# Fitting a nanobody to a putative pterin-4-alpha-carbinolamine dehydratase

A tryptophan on one helix of the target, a putative pterin-4-alpha-carbinolamine dehydratase, marked the site of this study. Near it lay a methionine, several charged side chains and the target's N-terminus.

Target sequence: MLPREPFKNIEEIKEELRSKGLRGWRITRGKVRSIVKRYRFKDFVEAVNFIERVKDIAEEMEHHPDICIFNYNNVKVSLTTHDAGGITQWDIELALRIEELYRSIKTSPKP

Starting nanobody (VHH): DVQLVESGGGLVQPGGSLRLSCAASESISSWSLMAWYRQGPGEQRELVAVIFPSGSTIYADSVKGRFTISRDNAKNMVYLLMSNLRPEDTAVYYCNRNRRSPWGQGTQVTVSS

Computed backbone of the complex, before any changes:
């Protein structure tokens, strides 16, 4: 496992989110901070398919989100690096991949 | 299966430099990361450098400031520029998407006086 260095403070995290174009991600309060985003889908099937695709990315990166489906078509994704006690570059990169996935789902023509 | 071919290893003196190359049999542009690993004699394979699609990189502490990972999506190539090599860098070096079988043959780097 490569060394993981958490961002020093909330301002560094905010700047990283801004500079990487990660819109709609929020930083949680508390000792161990996370970044979180809620996605809404057309239906339960689309929401579950999104989670399945996120699983593939997470396994590929060996870095996993907290992920929750609720109100049948909403998915909340929460990212932190527990071993590091905060948000690391791995969380930012996973968020970027998840955002790319979401955009691809929303722009793909249906067969 | 993806084929990975590592090259560019060799025998080099301490303080020397080498550039490793990794050719992939399919497009790497959509992969969530690409990485270099190394395995020294009697050791487990360890991750030394990662490059993400964003261009961001992460390095093991033992190689920070000395190694540079890069990629060329158009050529399906990943590179590791190694400088200021030390005897501890002696290992077989592998590229991989992330510990996914099959592995390539690797390329031997030997740093010795």
């Amino acid at each position: 496992m490569l060394p993981r260095e958490p961002f020093k403070n909330i301002e560094e995290i905010k700047e990283e989110l801004r500079s990487k174009g990660l819109r709609g991600w929020r930083i949680t309060r508390g000792k161990v901070r996370s970044i979180v985003k809620r996605y809404r889908f057309k239906d339960f099937v689309e929401a579950v398919n999104f989670i399945e695709r996120v699983k593939d990315i997470a396994e590929e990166m060996e870095h996993h989100p907290d992920i929750c489906i609720f109100n049948y078509n909403n998915v909340k994704v929460s990212l932190t690096t527990h071993d590091a006690g905060g948000i690391t570059q791995w969380d930012i990169e996973l968020a970027l991949r998840i955002e790319e996935l979401y955009r691809s789902i929303k722009t793909s023509p249906k067969p | 299966d993806v084929q990975l071919v590592e090259s560019g290893g060799g025998l080099v003196q301490p303080g020397g430099s080498l550039r490793l190359s990794c050719a992939a049999s399919e497009s790497i542009s959509s992969w969530s990361l690409m990485a270099w690993y190394r395995q020294g004699p009697g050791e487990q394979r360890e991750l030394v450098a990662v490059i993400f699609p964003s261009g961001s990189t992460i390095y093991a502490d033992s190689v920070k400031g000395r190694f540079t990972i890069s990629r060329d999506n158009a050529k399906n190539m990943v590179y590791l520029l190694m400088s200021n090599l030390r005897p501890e860098d002696t290992a077989v070096y592998y590229c991989n998407r992330n510990r996914r079988s099959p592995w390539g043959q690797g390329t031997q780097v030997t740093v010795s006086s």

Nothing was measured at the bench: all structures and outcomes came from computational prediction. Residues are numbered sequentially along each chain, not by an antibody scheme. Each round altered the working design, the best one found up to then.

## Round 1: S32→K/I58→F/N98→H

The binder's S32, in CDR1, hydrogen-bonded to target E60 and R97. Its I58, in CDR2, lay against target L2, Q89 and W90, and its N98, in CDR3, bonded to the backbone of target E60. What the three changes did, basically, was reduce predicted binding sharply, and they were discarded. No reliable pose emerged. The larger side chains may have crowded the interface, but none could be blamed individually.

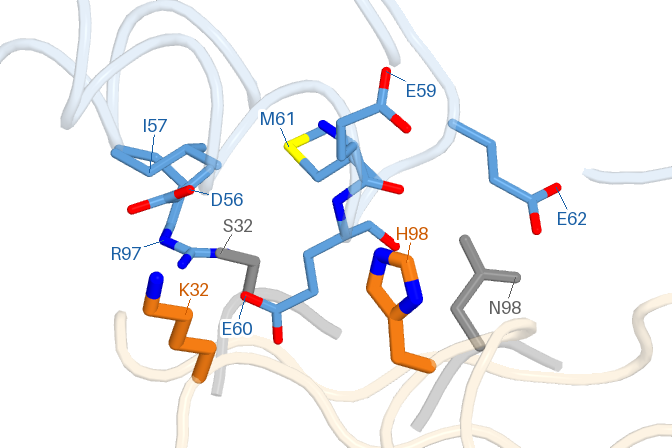
S32→K and N98→H near target E60, M61, E62 and R97, with old side chains gray, new ones orange and target residues blue. Throughout, dashed lines are the polar contacts of just the one model drawn; only those that persist from model to model count as bonds in the text.

## Round 2: F52→Y/P53→I/Y59→W

In CDR2, F52 rested on target M61, W90 and E93, while P53 grazed target R97 and Y59 grazed target L2 and P3. With these changes, affinity was expected to decrease steeply, so the starting design stayed. The variant could not be placed with confidence, leaving the cause unresolved.

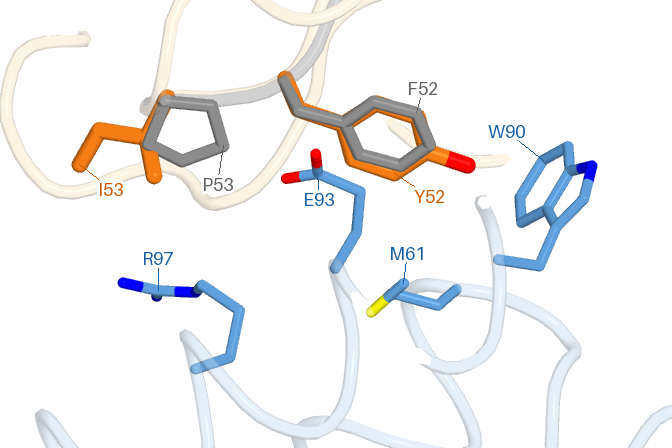
F52→Y and P53→I laid onto the earlier pose, beside target M61, W90, E93 and R97.

## Round 3: P53→L

The binder's P53, only just within reach of target R97, was now changed alone. Prediction placed P53→L above the working design, and it was carried forward. Leucine settled against target R97, probably because its longer nonpolar side chain could reach the hydrocarbon stretch of the arginine.

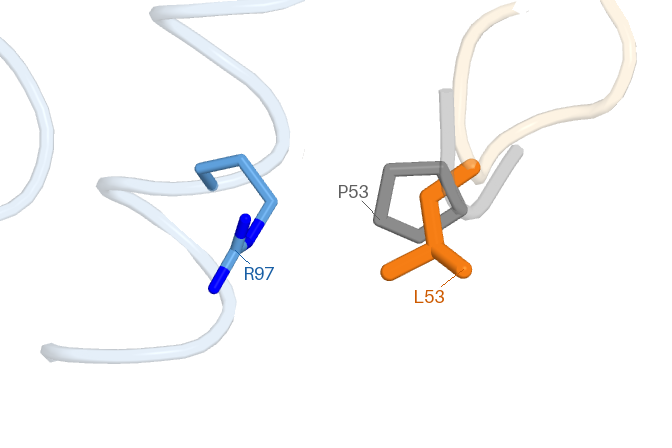
P53→L beside target R97.

## Round 4: S54→Y

The hydroxyl of S54, in CDR2, hydrogen-bonded to target E93. What tyrosine did to modelled binding was weaken it greatly, and serine was retained. The ring lay on target L96 and R97 and its hydroxyl reached target E100, but the E93 bond disappeared, as did one from binder R100 to the backbone of target E59. The new contacts apparently could not repay those losses.

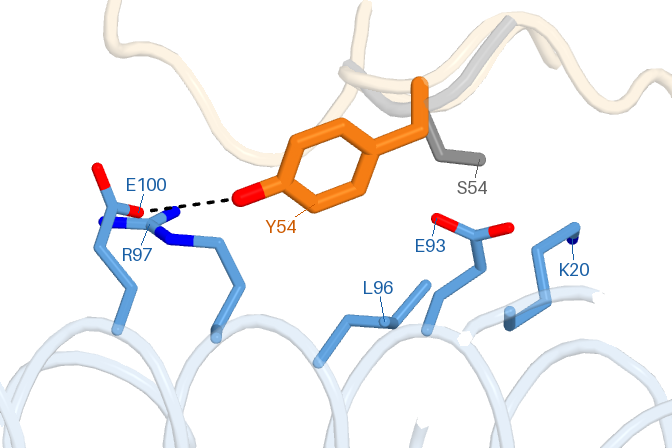
S54→Y among target E93, L96, R97 and E100.

## Round 5: S32→P/I58→L

The binder's S32 bonded to target E60 and R97 and touched target M61, while its I58 leaned on target P3, Q89 and W90. In essence, the pair boosted predicted binding, and both changes joined the working design.

Binder P32 gave up the hydrogen bonds and nestled against target E60, M61 and R97. Binder L58 kept the isoleucine's partners, while F52 lost touch with target M61. Proline may have stiffened CDR1 in a suitable shape, though its share of the gain could not be separated from leucine's.

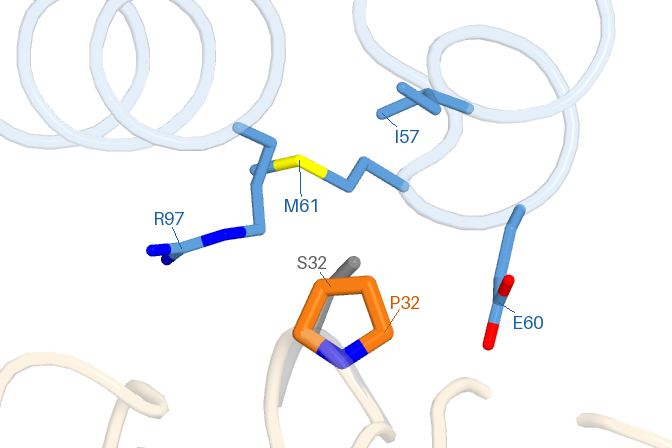
S32→P beside target E60, M61 and R97.

## Round 6: L58→M

The binder's L58 sat against target P3, Q89 and W90. With methionine there, affinity was predicted to fall, so leucine stayed. Methionine reached target P3 and Q89 but not W90, and a new salt bridge from binder K64 to target E5 did not compensate. A branched side chain seemed to fit the tryptophan better than a flexible, linear one.

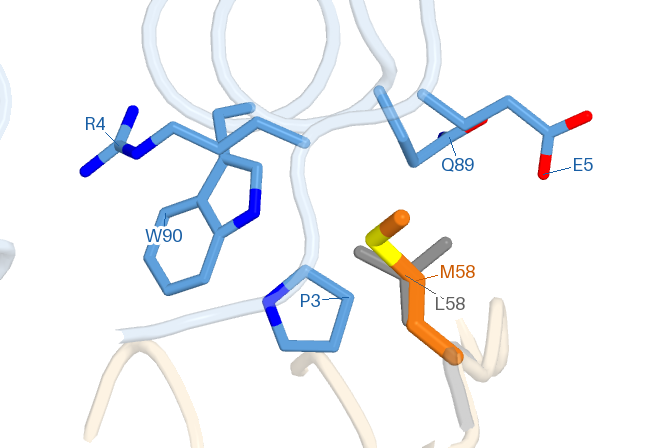
L58→M near target P3, E5, Q89 and W90.

## Round 7: P32→R/R100→N

The binder's P32 contacted target E60, M61 and R97, whereas R100 in CDR3 merely brushed target E60. The computed ranking put this variant far below the working design, and it was dropped. No dependable pose was found. A long, positive side chain beside target R97 was a plausible but unproven cause.

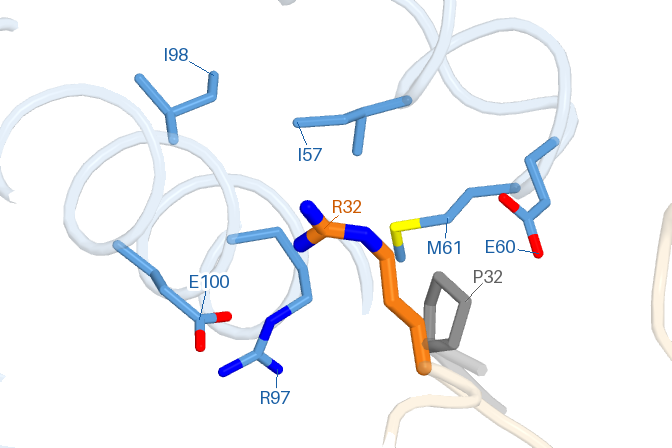
P32→R laid onto the earlier pose, near target E60, M61 and R97.

## Round 8: S56→D

In CDR2, S56 hydrogen-bonded to target K20, Q89 and E93. What aspartate did to predicted binding was weaken it, and the change was not kept. It formed a salt bridge with target K20, but lost the bonds to Q89 and E93 and brought negative charge close to target E16. Binder L53 and S54 gained backbone bonds to target E93, while binder L47 and L58 left target P3. Repulsion and the loss of a hydroxyl donor probably outweighed the gains.

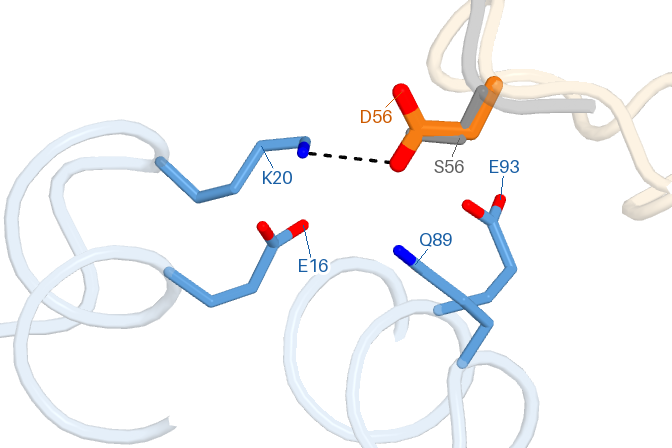
S56→D among target E16, K20, Q89 and E93.

## Round 9: S56→T/N98→F/R100→N

The binder's S56 still bonded to target K20, Q89 and E93. In CDR3, N98 bonded to the backbone of target E60 and M61, and R100 skimmed target E60. The net effect of the changes was to boost modelled binding, and all three were adopted.

Binder T56 kept the bonds to target K20 and E93 and rested on Q89. Binder F98 covered target M61, E62 and W90, while N100 bonded to the backbone of target E60. Elsewhere, binder F52 regained target M61, V50 met target L2, and D61 no longer lay near the like-charged target E5. CDR3 may have benefited from burying more nonpolar surface while still holding the target backbone, but this round isolated no single change.

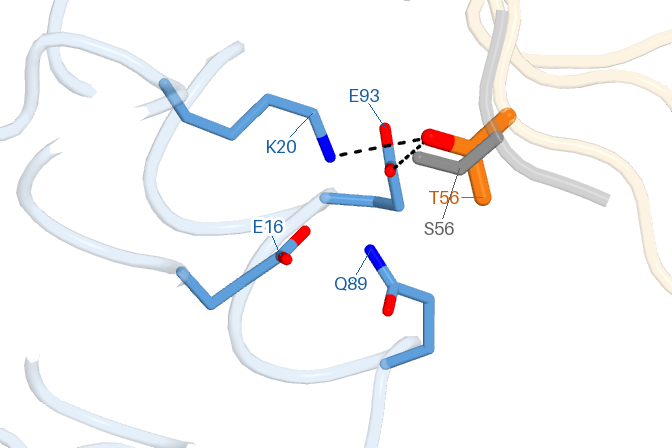
S56→T among target E16, K20, Q89 and E93.

## Round 10: V50→H

V50, in CDR2, made a nonpolar contact with target L2. With histidine in its place, affinity was expected to drop heavily, and valine remained. Histidine touched target L2 and P3, but binder L33 and F98 lost target M61, and binder L58 lost target W90. The larger, more polar ring probably shifted the nanobody off that hydrophobic patch.

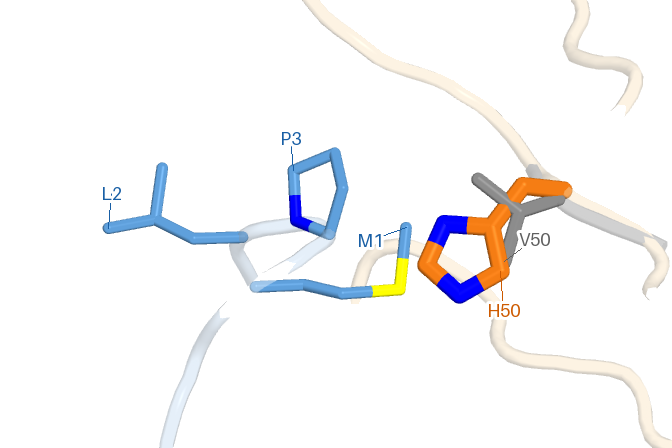
V50→H beside target M1, L2 and P3, with the old binder laid onto the new pose.

## Round 11: P32→S/L53→P/F98→N

These changes restored three starting residues. Binder P32 had lain on target E60, M61 and R97, L53 on target R97, and F98 on target M61, E62 and W90. Prediction placed the reversion below the working design, which stood.

Serine and asparagine recovered hydrogen bonds to target E60, but proline scarcely reached target R97, asparagine left target M61 and W90, and binder N100 lost its hold on target E60. Across these positions, close packing appeared to be worth more than the restored bonds.

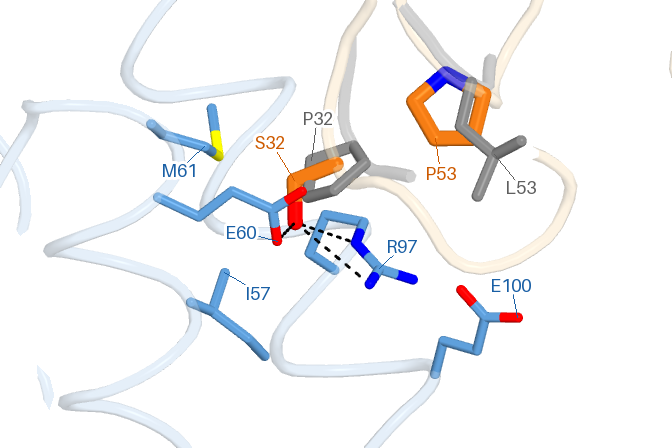
P32→S and L53→P near target E60, M61 and R97.

## Round 12: L53→R/T56→D

The binder's L53 leaned on target R97, and its T56 bonded to target K20 and E93. What the two charged replacements did to computed binding was weaken it severely, and neither was kept. No trustworthy pose was available to explain this, although each may have faced a like charge: arginine at target R97, and aspartate at target E16, as in round 8.

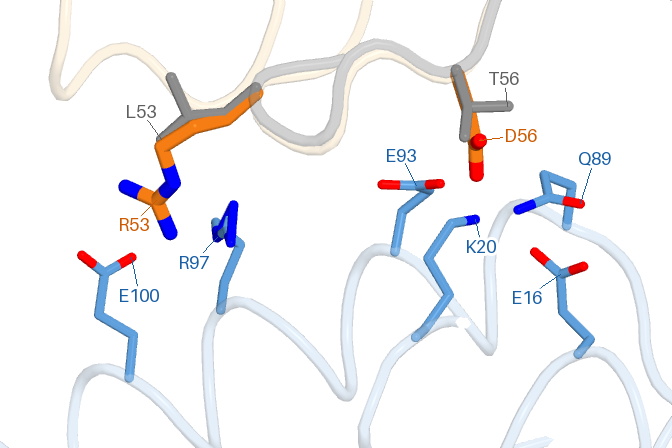
L53→R and T56→D laid onto the earlier pose, near target E16, K20, E93 and R97.

## Round 13: T56→N/R99→K

Besides its two hydrogen bonds, binder T56 touched target Q89, while R99 in CDR3 formed a salt bridge with target E62. Put simply, the pair reduced predicted binding and was set aside. Lysine preserved the salt bridge, whereas asparagine held target E93 but lost K20 and Q89. This pointed toward binder position 56 without clearing the lysine.

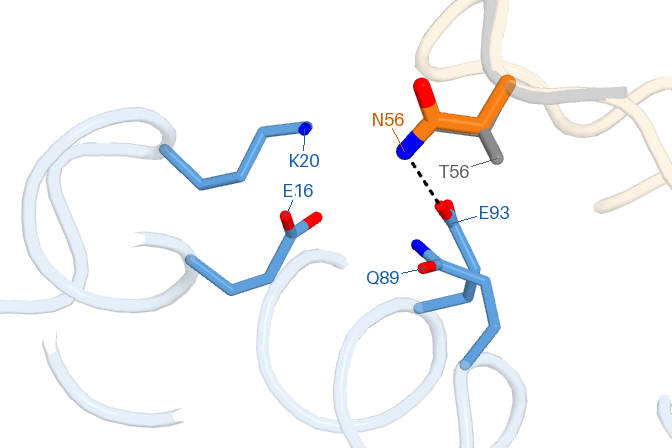
T56→N among target E16, K20, Q89 and E93.

## Round 14: S54→G/Y59→D

The binder's S54 bonded to target E93, and its Y59 lay at the fringe of target L2 and P3. With both replaced, affinity was predicted to decrease sharply, so the working design held. Glycine lost the E93 bond, while aspartate remained as peripheral as tyrosine. The missing hydroxyl or a looser loop could have been responsible, as could an effect of removing tyrosine on the nanobody's own fold.

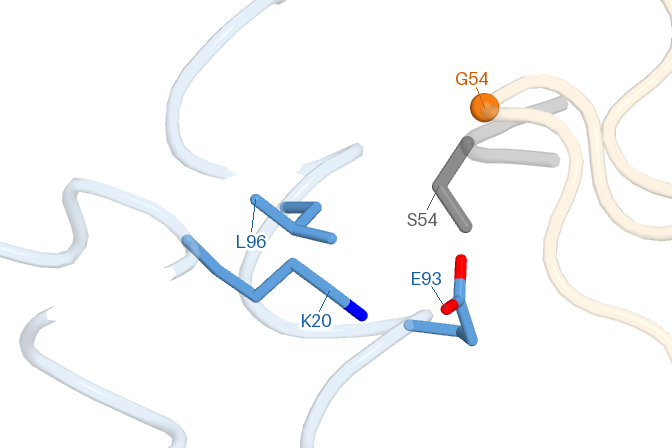
S54→G near target K20, E93 and L96.

## Round 15: L33→I/S54→T/R97→M

In CDR1, L33 rested on target M61 and W90. Binder S54 bonded to target E93, and the binder's own R97, in CDR3, formed a salt bridge with target E60. Modelling placed the variant far below the working design, and it was rejected.

Isoleucine and threonine kept their predecessors' partners, but methionine found no lasting contact. Binder T56 also lost its bond to target K20. The broken salt bridge was the likeliest cause, though it was not tested alone.

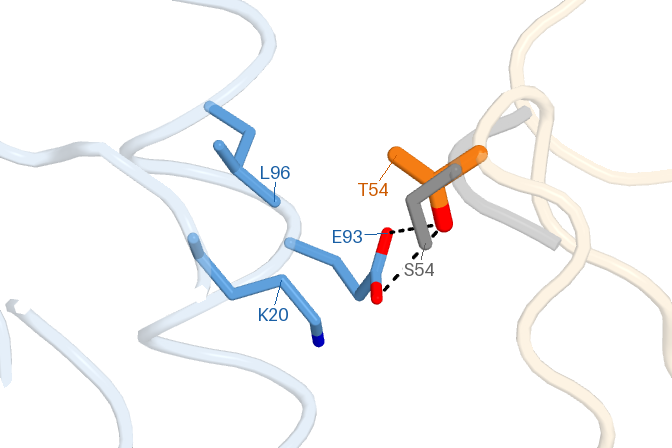
S54→T near target K20, E93 and L96.

## Round 16: P32→R/F98→N/N100→L

The binder's P32 and F98 both contacted target M61 and its neighbours, and its N100 bonded to the backbone of target E60. What these changes did to predicted binding was weaken it greatly, and they were discarded. No convincing pose emerged, as with the earlier variants carrying a long, positive residue at binder position 32, though each had other changes too.

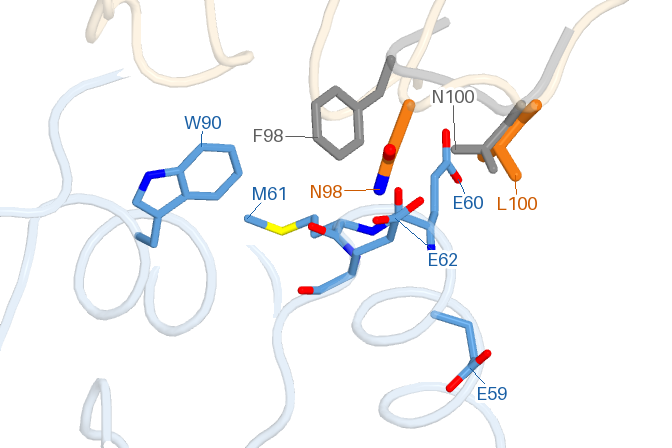
F98→N and N100→L laid onto the earlier pose, near target E60, M61, E62 and W90.

## The resulting design

The best design was that of round 9, carrying S32→P/P53→L/S56→T/I58→L/N98→F/R100→N. It was predicted to bind far better than the start, and its interface was modelled with confidence.

Final sequence: DVQLVESGGGLVQPGGSLRLSCAASESISSWPLMAWYRQGPGEQRELVAVIFLSGTTLYADSVKGRFTISRDNAKNMVYLLMSNLRPEDTAVYYCNRFRNSPWGQGTQVTVSS

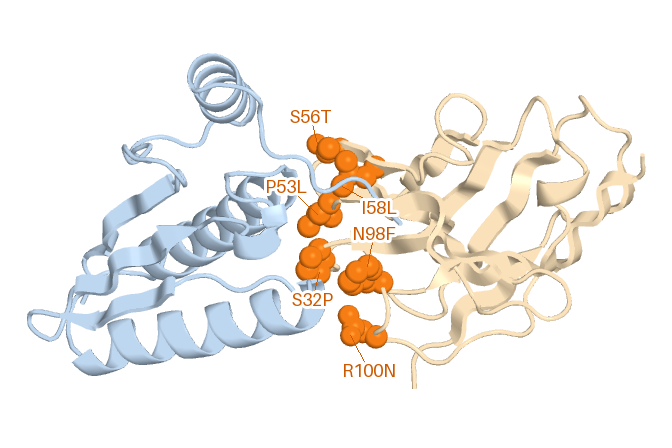
The final complex, with the target pale blue, the binder pale orange and side chains that differ from the start as orange spheres.

## What this target wants from a binder

The predictions favored nonpolar cover for target M61 and W90, supplied by binder P32, L33, F52, L58 and F98. At the edges, they favored leucine at binder position 53 against target R97, and a compact valine at position 50 against target L2.

Around that patch, the preferred design matched the target's polar groups. Small hydroxyl side chains at binder positions 54 and 56 bonded to target E93, the latter also to target K20. Binder R97 and R99 paired with target E60 and E62, and binder N100 held the backbone of target E60.

Single changes argued against tyrosine at binder position 54, histidine at 50, aspartate at 56 and methionine at 58. Combined changes cautioned, less directly, against long positive residues at 32 or 53 and against removing the binder's R97. Above all, the predictions disfavored new peripheral contacts made at the expense of those with target M61, W90 or E93.